Target: DUF982 domain-containing protein

Target sequence: MENGPDKGFQQPVVISLDQGGEPIAVRNTRQATDLLLTQWPARRGPRHRDAVDACLKVLDGHRSTVDARNAFIEAAEEAGILVGESAH

Starting binder design: MSRREVEEKVAFIAFIAPRYLRYERALAGGAPLSPEARREIEEFRRILKRRLKPILEEAEDEEGRRIVRAALRALDREFDEALAA

Folding the sequences together gives this model.
């Protein structure tokens, strides 16, 4: 079942992979993992690695989705692609 | 850990690893991997192996353990090839 108990993010995180690109609403940890590992821009650093680790731990059931979402936001800020966290 | 759970975890790692390595190669743009890129790739190999190795202790049958050992060997081959390029 691809719809197993993946916990979605409590609120979407919106990013734009390229300046002026279409916004992407990131709604769950699997989506975040795919973006981090296959489409992330070259502007990455330690927050990118932290986010990958957090997301993989959530997918294994070892961390909360809140932690992964926060780590993903920090990675997006580091890369300059964060558009919004939706809580504002 | 059931054989089905083992297969699902192994399949996810097998799906992600080649995509990650292709992404790292794309970042290098055909140039040799920098020392920093090589370090990141080795760190990610370690992260993936740390997720697979405990399954050897948690698997409930020998076939699940065989699947994990094969996955660890395949992962190392894949990363070794990427780092040799």
């Amino acid at each position: 079942m691809e719809n197993g108990p993946d916990k979605g993010f409590q609120q979407p995180v919106v990013i734009s992979l390229d300046q002026g690109g279409e916004p992407i609403a990131v709604r769950n940890t699997r989506q975040a993992t795919d973006l981090l590992l296959t489409q992330w821009p070259a502007r990455r650093g330690p927050r990118h690695r932290d986010a990958v680790d957090a997301c993989l731990k959530v997918l294994d059931g070892h961390r909360s989705t809140v932690d992964a979402r926060n780590a993903f936001i920090e990675a997006a800020e580091e890369a300059g692609i964060l558009v919004g966290e939706s809580a504002h | 850990m059931s054989r089905r759970e083992v297969e699902e975890k192994v399949a996810f790692i097998a799906f992600i690893a080649p995509r990650y390595l292709r992404y790292e190669r794309a970042l290098a743009g055909g140039a040799p991997l920098s020392p920093e890129a090589r370090r990141e790739i080795e760190e990610f190999r370690r992260i993936l192996k740390r997720r697979l190795k405990p399954i050897l202790e948690e698997a409930e049958d020998e076939e699940g353990r065989r699947i994990v050992r094969a996955a660890l060997r395949a992962l190392d081959r894949e990363f070794d090839e990427a780092l040799a390029a």

All structures and binding effects described here are computed estimates, not measurements, and would need experiments to confirm them.

## Glu24Tyr

The first mutant carries Glu24Tyr, on the binder's first helix, and is predicted to bind more weakly than the starting design, which stays the parent. Glu24 forms a salt bridge with the target's Arg44. Tyr24 has no confidently modelled position, so its new contacts cannot be read. The likely reason is charge: tyrosine is neutral and cannot replace the acid's attraction to arginine.

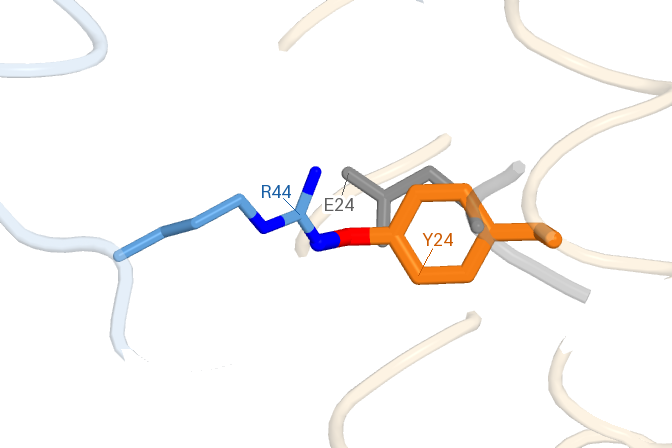
Glu24Tyr beside target Arg44, with the old side chain in gray, the new one in orange and the target residue in blue. Each close-up shows one of several predicted models, with close polar atoms joined by dashes; only those that persist from model to model count as bonds in the text.

## Arg19His with Tyr20Leu

This mutant pairs Arg19His and Tyr20Leu, neighbors on helix 1, and scores below the parent in the prediction; neither substitution is kept. In the parent, Arg19 lies against target Thr38 and Tyr20 against target Leu37. Neither replacement is placed with confidence. Both new side chains are smaller, which may cost contact, but the pair cannot show which change matters more.

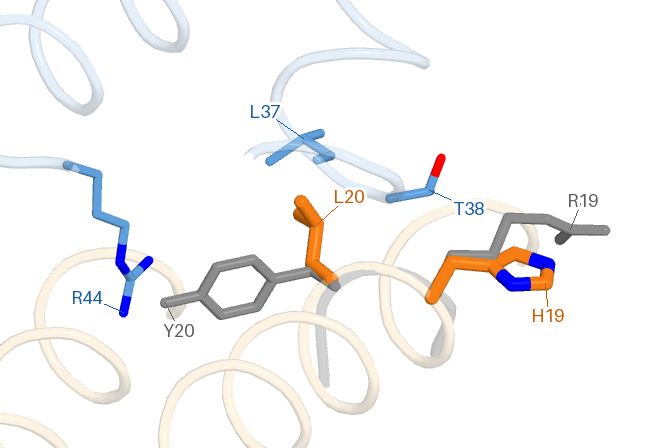
Arg19His and Tyr20Leu laid onto the earlier design's pose, near target Leu37, Thr38 and Arg44.

## Leu48Phe with Pro54Glu

Here Leu48Phe and Pro54Glu, both on helix 2, are made together, and predicted binding is far stronger. Both carry forward into the new parent. Leu48 only grazes target Leu56, whereas Phe48 packs against both Leu37 and Leu56. Pro54 has no steady contact, and Glu54 makes just a glancing one with His62. Nearby, Phe44 gains packing on His48 and Arg49, while Lys9 trades its salt bridge with Asp60 for an H-bond to the backbone of Leu59. The larger aromatic ring probably suits this greasy patch, though the pair leaves the share of each substitution open.

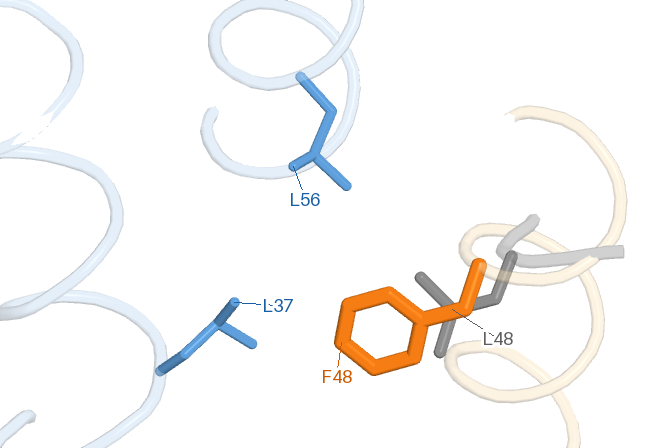
Leu48Phe beside target Leu37 and Leu56.

## Arg19His with Glu24Asn

Arg19His returns, now with Glu24Asn, and this mutant is predicted to bind far more weakly, so the parent is unchanged. Arg19 packs against target Thr38 and Glu24 pairs with target Arg44; neither new side chain has a dependable modelled position. Asparagine is polar but uncharged, so a lost salt bridge is a plausible part of the cost. How much belongs to His19 is unknown.

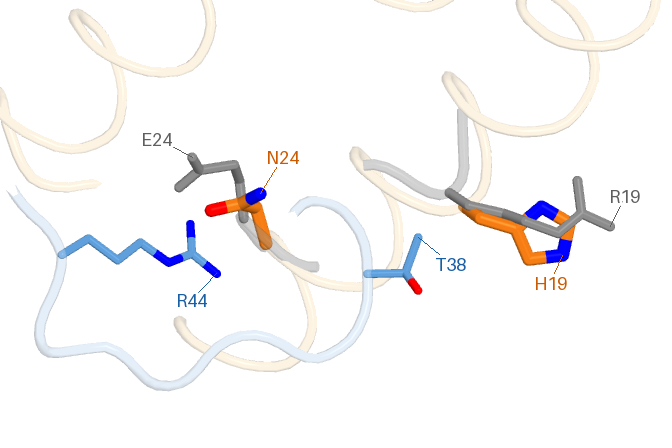
Arg19His and Glu24Asn near target Thr38 and Arg44.

## Phe12Arg with Ala82Val

Phe12Arg on helix 1 is joined by Ala82Val on helix 3, and the mutant comes out ahead in the prediction. Both substitutions enter the parent. Phe12 packs on target Arg30, Thr33 and Leu59. Arg12 keeps the contact with Leu59, adds an H-bond to that residue's backbone and forms a salt bridge with Asp60, although it also sits near the like charge of Arg30. Residue 82 has no steady target contact before or after. The new attraction to Asp60 may outweigh the repulsion from Arg30, but the two substitutions are not tested apart.

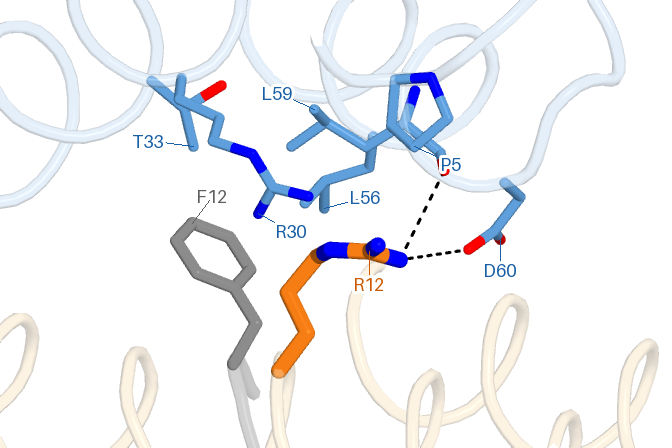
Phe12Arg among target residues including Arg30, Leu59 and Asp60.

## Arg12Leu with Ile16Val

Arg12Leu and Ile16Val, on the same helix, together give a mutant that scores far below the parent, and neither is kept. Leu12 still packs on target Leu59 but loses the H-bond to its backbone and the salt bridge with Asp60. Val16 holds the same contact with Leu37 that Ile16 makes. The contacts therefore point toward the lost charge at position 12, without ruling out a cost from the smaller Val16.

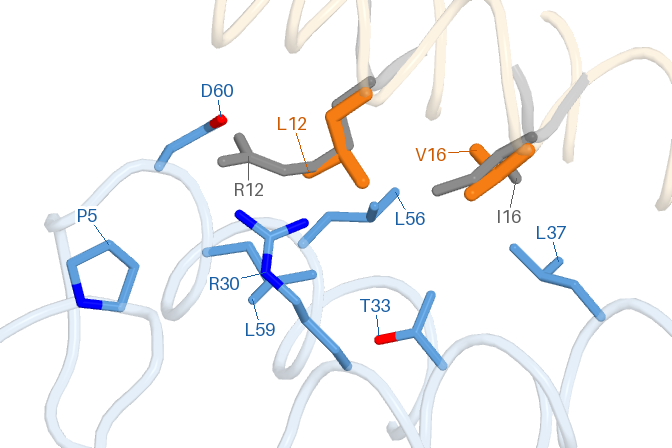
Arg12Leu and Ile16Val near target Leu37, Leu59 and Asp60.

## Glu24His with Phe44Met

This mutant combines Glu24His on helix 1 with Phe44Met on helix 2, and is computed to be far less favorable than the parent, which stands. Glu24 has its salt bridge with target Arg44; Phe44 packs on target Leu37, His48, Arg49 and Val52. Neither new side chain is confidently placed. Histidine lacks glutamate's negative charge and methionine lacks the aromatic ring, so either could contribute.

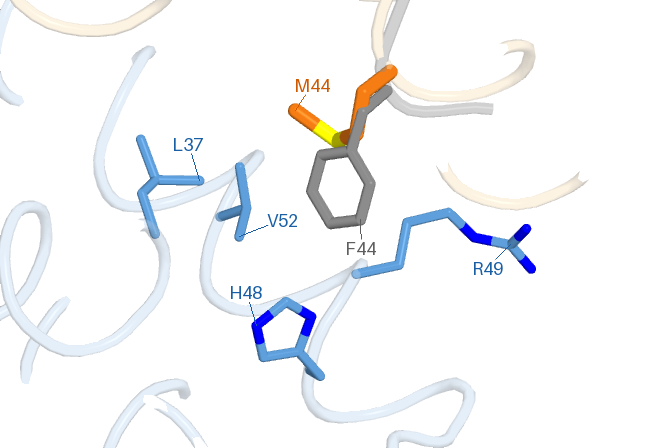
Phe44Met beside target Leu37, His48, Arg49 and Val52.

## Tyr23Ser with Phe44Tyr

With Tyr23Ser and Phe44Tyr in place, predicted binding is far weaker, and the parent is retained. Tyr23 packs on target Leu37, Thr38, Gln39 and Trp40, and H-bonds to Arg44 and the backbone of Trp40. Ser23 keeps the Arg44 H-bond and gains one to the backbone of Leu37, but loses all that packing. Tyr44 stays against His48, Arg49 and Val52 and adds H-bonds to His48 and the backbone of Arg49, yet gives up Leu37. Serine's small size is the likeliest problem, though the pair does not prove it.

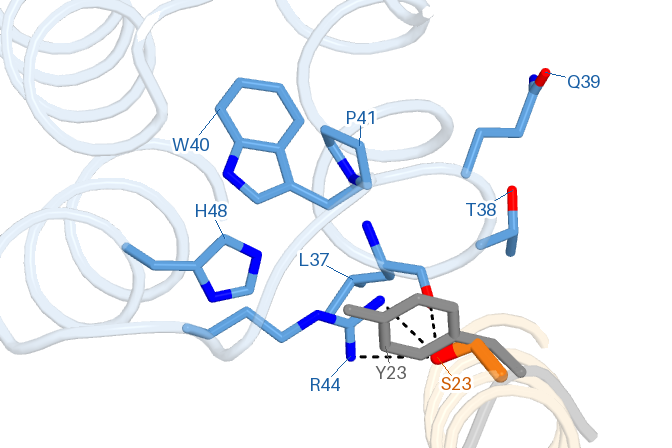
Tyr23Ser near target Leu37, Trp40 and Arg44.

## Ile13Gln with Glu24Asp

Ile13Gln and Glu24Asp, both on helix 1, make a mutant that falls far behind the parent in the prediction and is not carried forward. Ile13 only brushes target Leu56, while Glu24 holds the salt bridge with Arg44. Neither replacement has a trustworthy position. Aspartate keeps the negative charge but is shorter, so its reach toward Arg44 may suffer; glutamine also puts a polar group where a greasy one was.

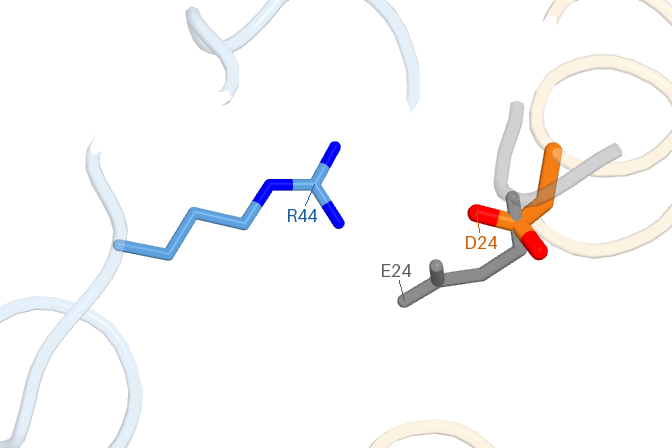
Glu24Asp beside target Arg44.

## Tyr20Trp with Phe48Ile

Tyr20Trp on helix 1 and Phe48Ile on helix 2 are tried together, and the mutant is predicted to bind far more weakly; the parent holds. Tyr20 packs on target Leu37, and Phe48 on Leu37 and Leu56. The model settles on no clear position for either new side chain. Tryptophan may be too bulky for its site, and isoleucine lacks the ring of Phe48, but the two effects cannot be separated.

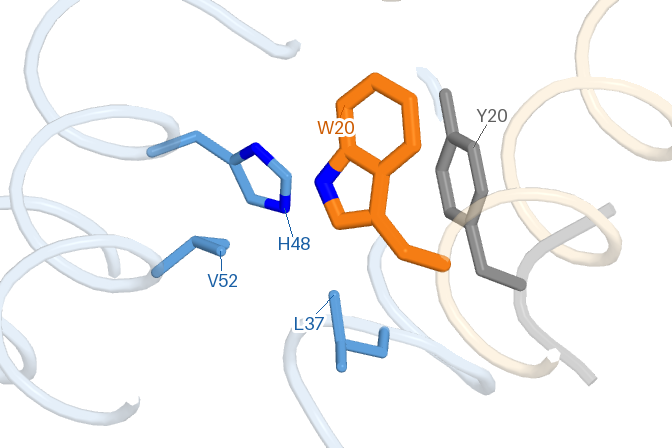
Tyr20Trp near target Leu37, His48 and Val52.

## Lys9Tyr with Tyr23Trp

This mutant has Lys9Tyr and Tyr23Trp on helix 1 and scores far below the parent, so both are dropped. Lys9 H-bonds to the backbone of target Asp60, and Tyr23 combines packing around Leu37 and Trp40 with H-bonds to Arg44 and the backbone of Trp40. Neither new side chain is placed reliably. Tyrosine removes a positive charge near Asp60, and tryptophan is larger and lacks tyrosine's hydroxyl; either may hurt.

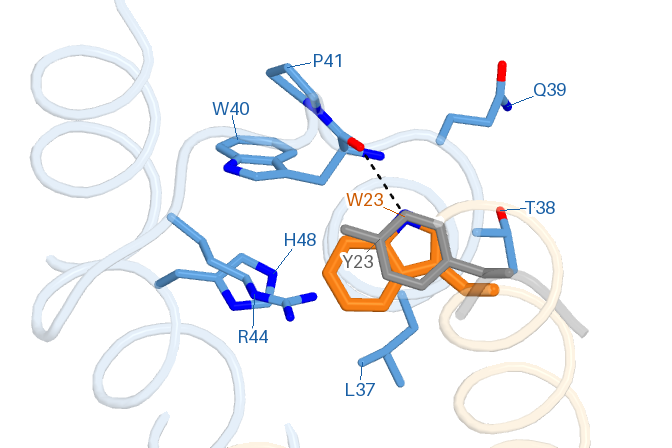
Tyr23Trp near target Leu37, Trp40 and Arg44.

## Lys9Arg

Lys9Arg is made alone, and the mutant is predicted to bind more tightly, so it becomes the parent. Arg9 keeps the H-bond to the backbone of target Asp60 and also packs against that residue. Arginine preserves the positive charge and is larger, which plausibly gives it a fuller contact with the acid.

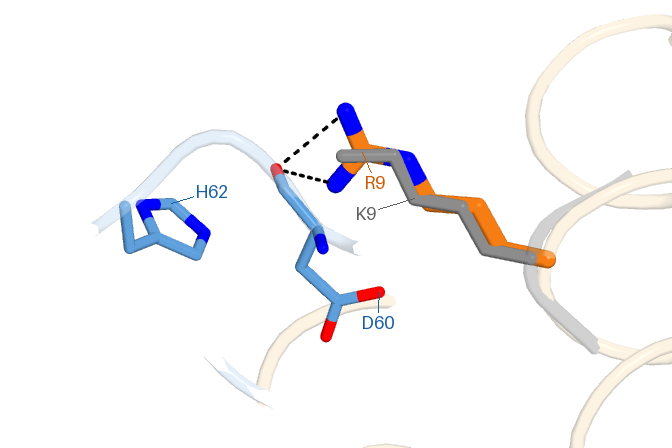
Lys9Arg near target Asp60 and His62.

## Tyr20Leu with Glu24Tyr

Two earlier substitutions, Tyr20Leu and Glu24Tyr, now meet in one mutant, and predicted binding is far weaker than the parent's, which is kept. The parent's Tyr20 contact with target Leu37 and Glu24 salt bridge with Arg44 are both replaced by side chains without a confident position. Loss of the acid's charge is one likely cause; the part played by Leu20 cannot be told from this pair.

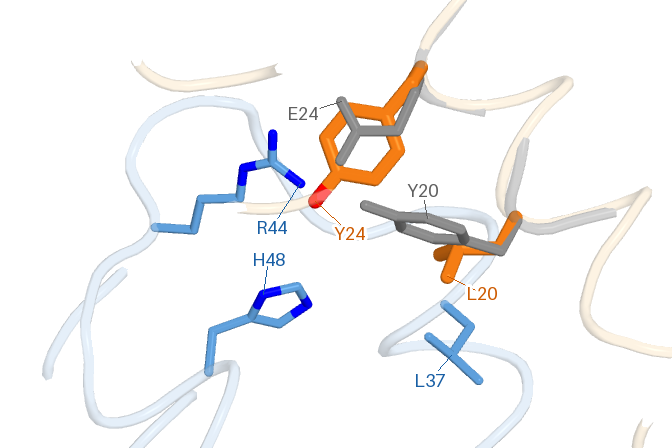
Tyr20Leu and Glu24Tyr laid onto the earlier design's pose, near target Leu37, Arg44 and His48.

## Tyr20Leu

Tyr20Leu alone is computed to be far less favorable than the parent, and it is not adopted. Leu20 still packs on target Leu37, so its own contact looks little changed. Around it, however, Phe44 and Phe48 lose their packing on Leu37, and Glu40 loses its packing on Arg49. Small gains appear too: Arg12 and Ile16 reach Leu56, and Ile47 reaches Arg49. Losing the aromatic ring may unsettle the neighbors, but the contacts do not fully explain so large a drop.

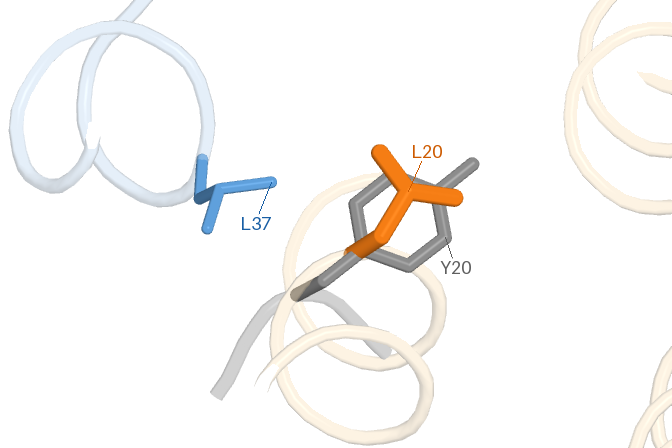
Tyr20Leu beside target Leu37.

## Arg19Leu with Arg51Tyr

Arg19Leu on helix 1 and Arg51Tyr on helix 2 yield a mutant that is predicted to bind more weakly, leaving the parent in place. Residue 19 touches target Leu37 and Thr38 only lightly before and after. Arg51 packs on Leu56 and Lys57 and forms a salt bridge with Asp60, despite the like charge of Lys57. Tyr51 packs on Leu56 and Asp60 and H-bonds to Asp60, while Arg9 gains a salt bridge with that acid. A neutral tyrosine probably makes a weaker partner for Asp60 than arginine does.

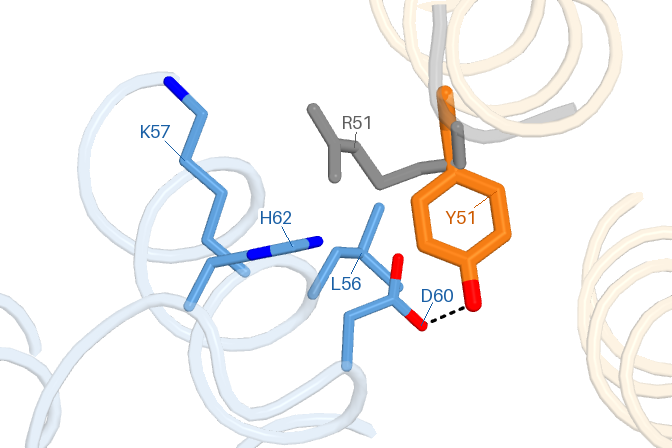
Arg51Tyr near target Leu56, Lys57 and Asp60.

## Glu43Gly with Arg51Tyr

Arg51Tyr appears again, this time with Glu43Gly on the same helix, and the mutant comes out behind the parent. Tyr51 makes the same contacts as before, and Arg9 again gains its salt bridge with target Asp60. Gly43 loses Glu43's packing on target Arg49, and Glu40 loses its packing there as well. Glycine has no side chain to cover Arg49, so both substitutions may contribute.

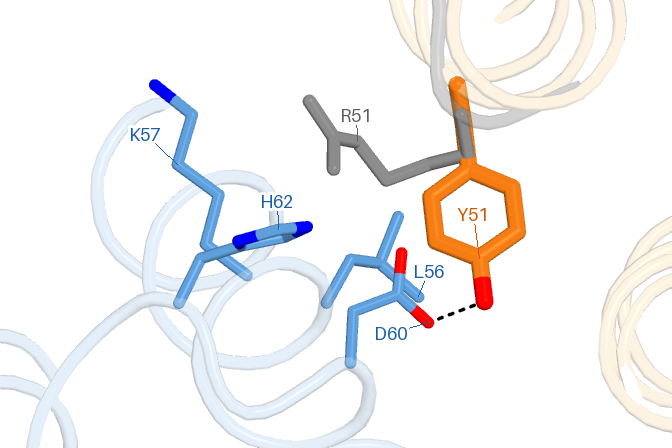
Arg51Tyr near target Leu56, Lys57 and Asp60.

## The final design

The best design is the Lys9Arg mutant, which also carries Phe12Arg, Leu48Phe, Pro54Glu and Ala82Val. Its predicted binding is far stronger than the starting design's.

Final binder design: MSRREVEERVARIAFIAPRYLRYERALAGGAPLSPEARREIEEFRRIFKRRLKEILEEAEDEEGRRIVRAALRALDREFDEVLAA

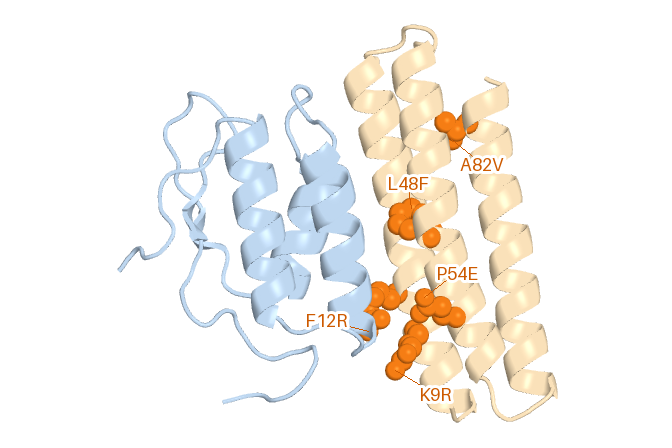
The whole final complex, with the target in pale blue, the binder in pale orange and the side chains that differ from the start as orange spheres.

## What this target wants from a binder

The predictions favor a greasy, largely aromatic center around target Leu37 and Leu56. Tyrosine at position 20 has the clearest support, since leucine there costs a great deal even alone. Phenylalanine at 44 and 48 and tyrosine at 23 are also favored, though their replacements were only tried in pairs.

At one edge, target Asp60 favors positive charge. Arginine beats lysine at position 9 on its own, and arginine at 12 and 51 fits the same pattern, with the doubt that paired substitutions leave. At the other edge, target Arg44 favors glutamate at 24: tyrosine is worse alone, and asparagine, histidine and the shorter aspartate all fare worse in company. Glu40 and Glu43 likewise suit target Arg49, but Glu40 was never changed and Glu43 only alongside another substitution.

What to avoid, then, is neutral side chains facing Asp60 or Arg44, and swaps that shrink or remove the central aromatic rings. Larger is not automatically better, as the tryptophan mutants at 20 and 23 hint. Positions 13, 16, 19, 54 and 82 remain unresolved, because each was changed only together with something else.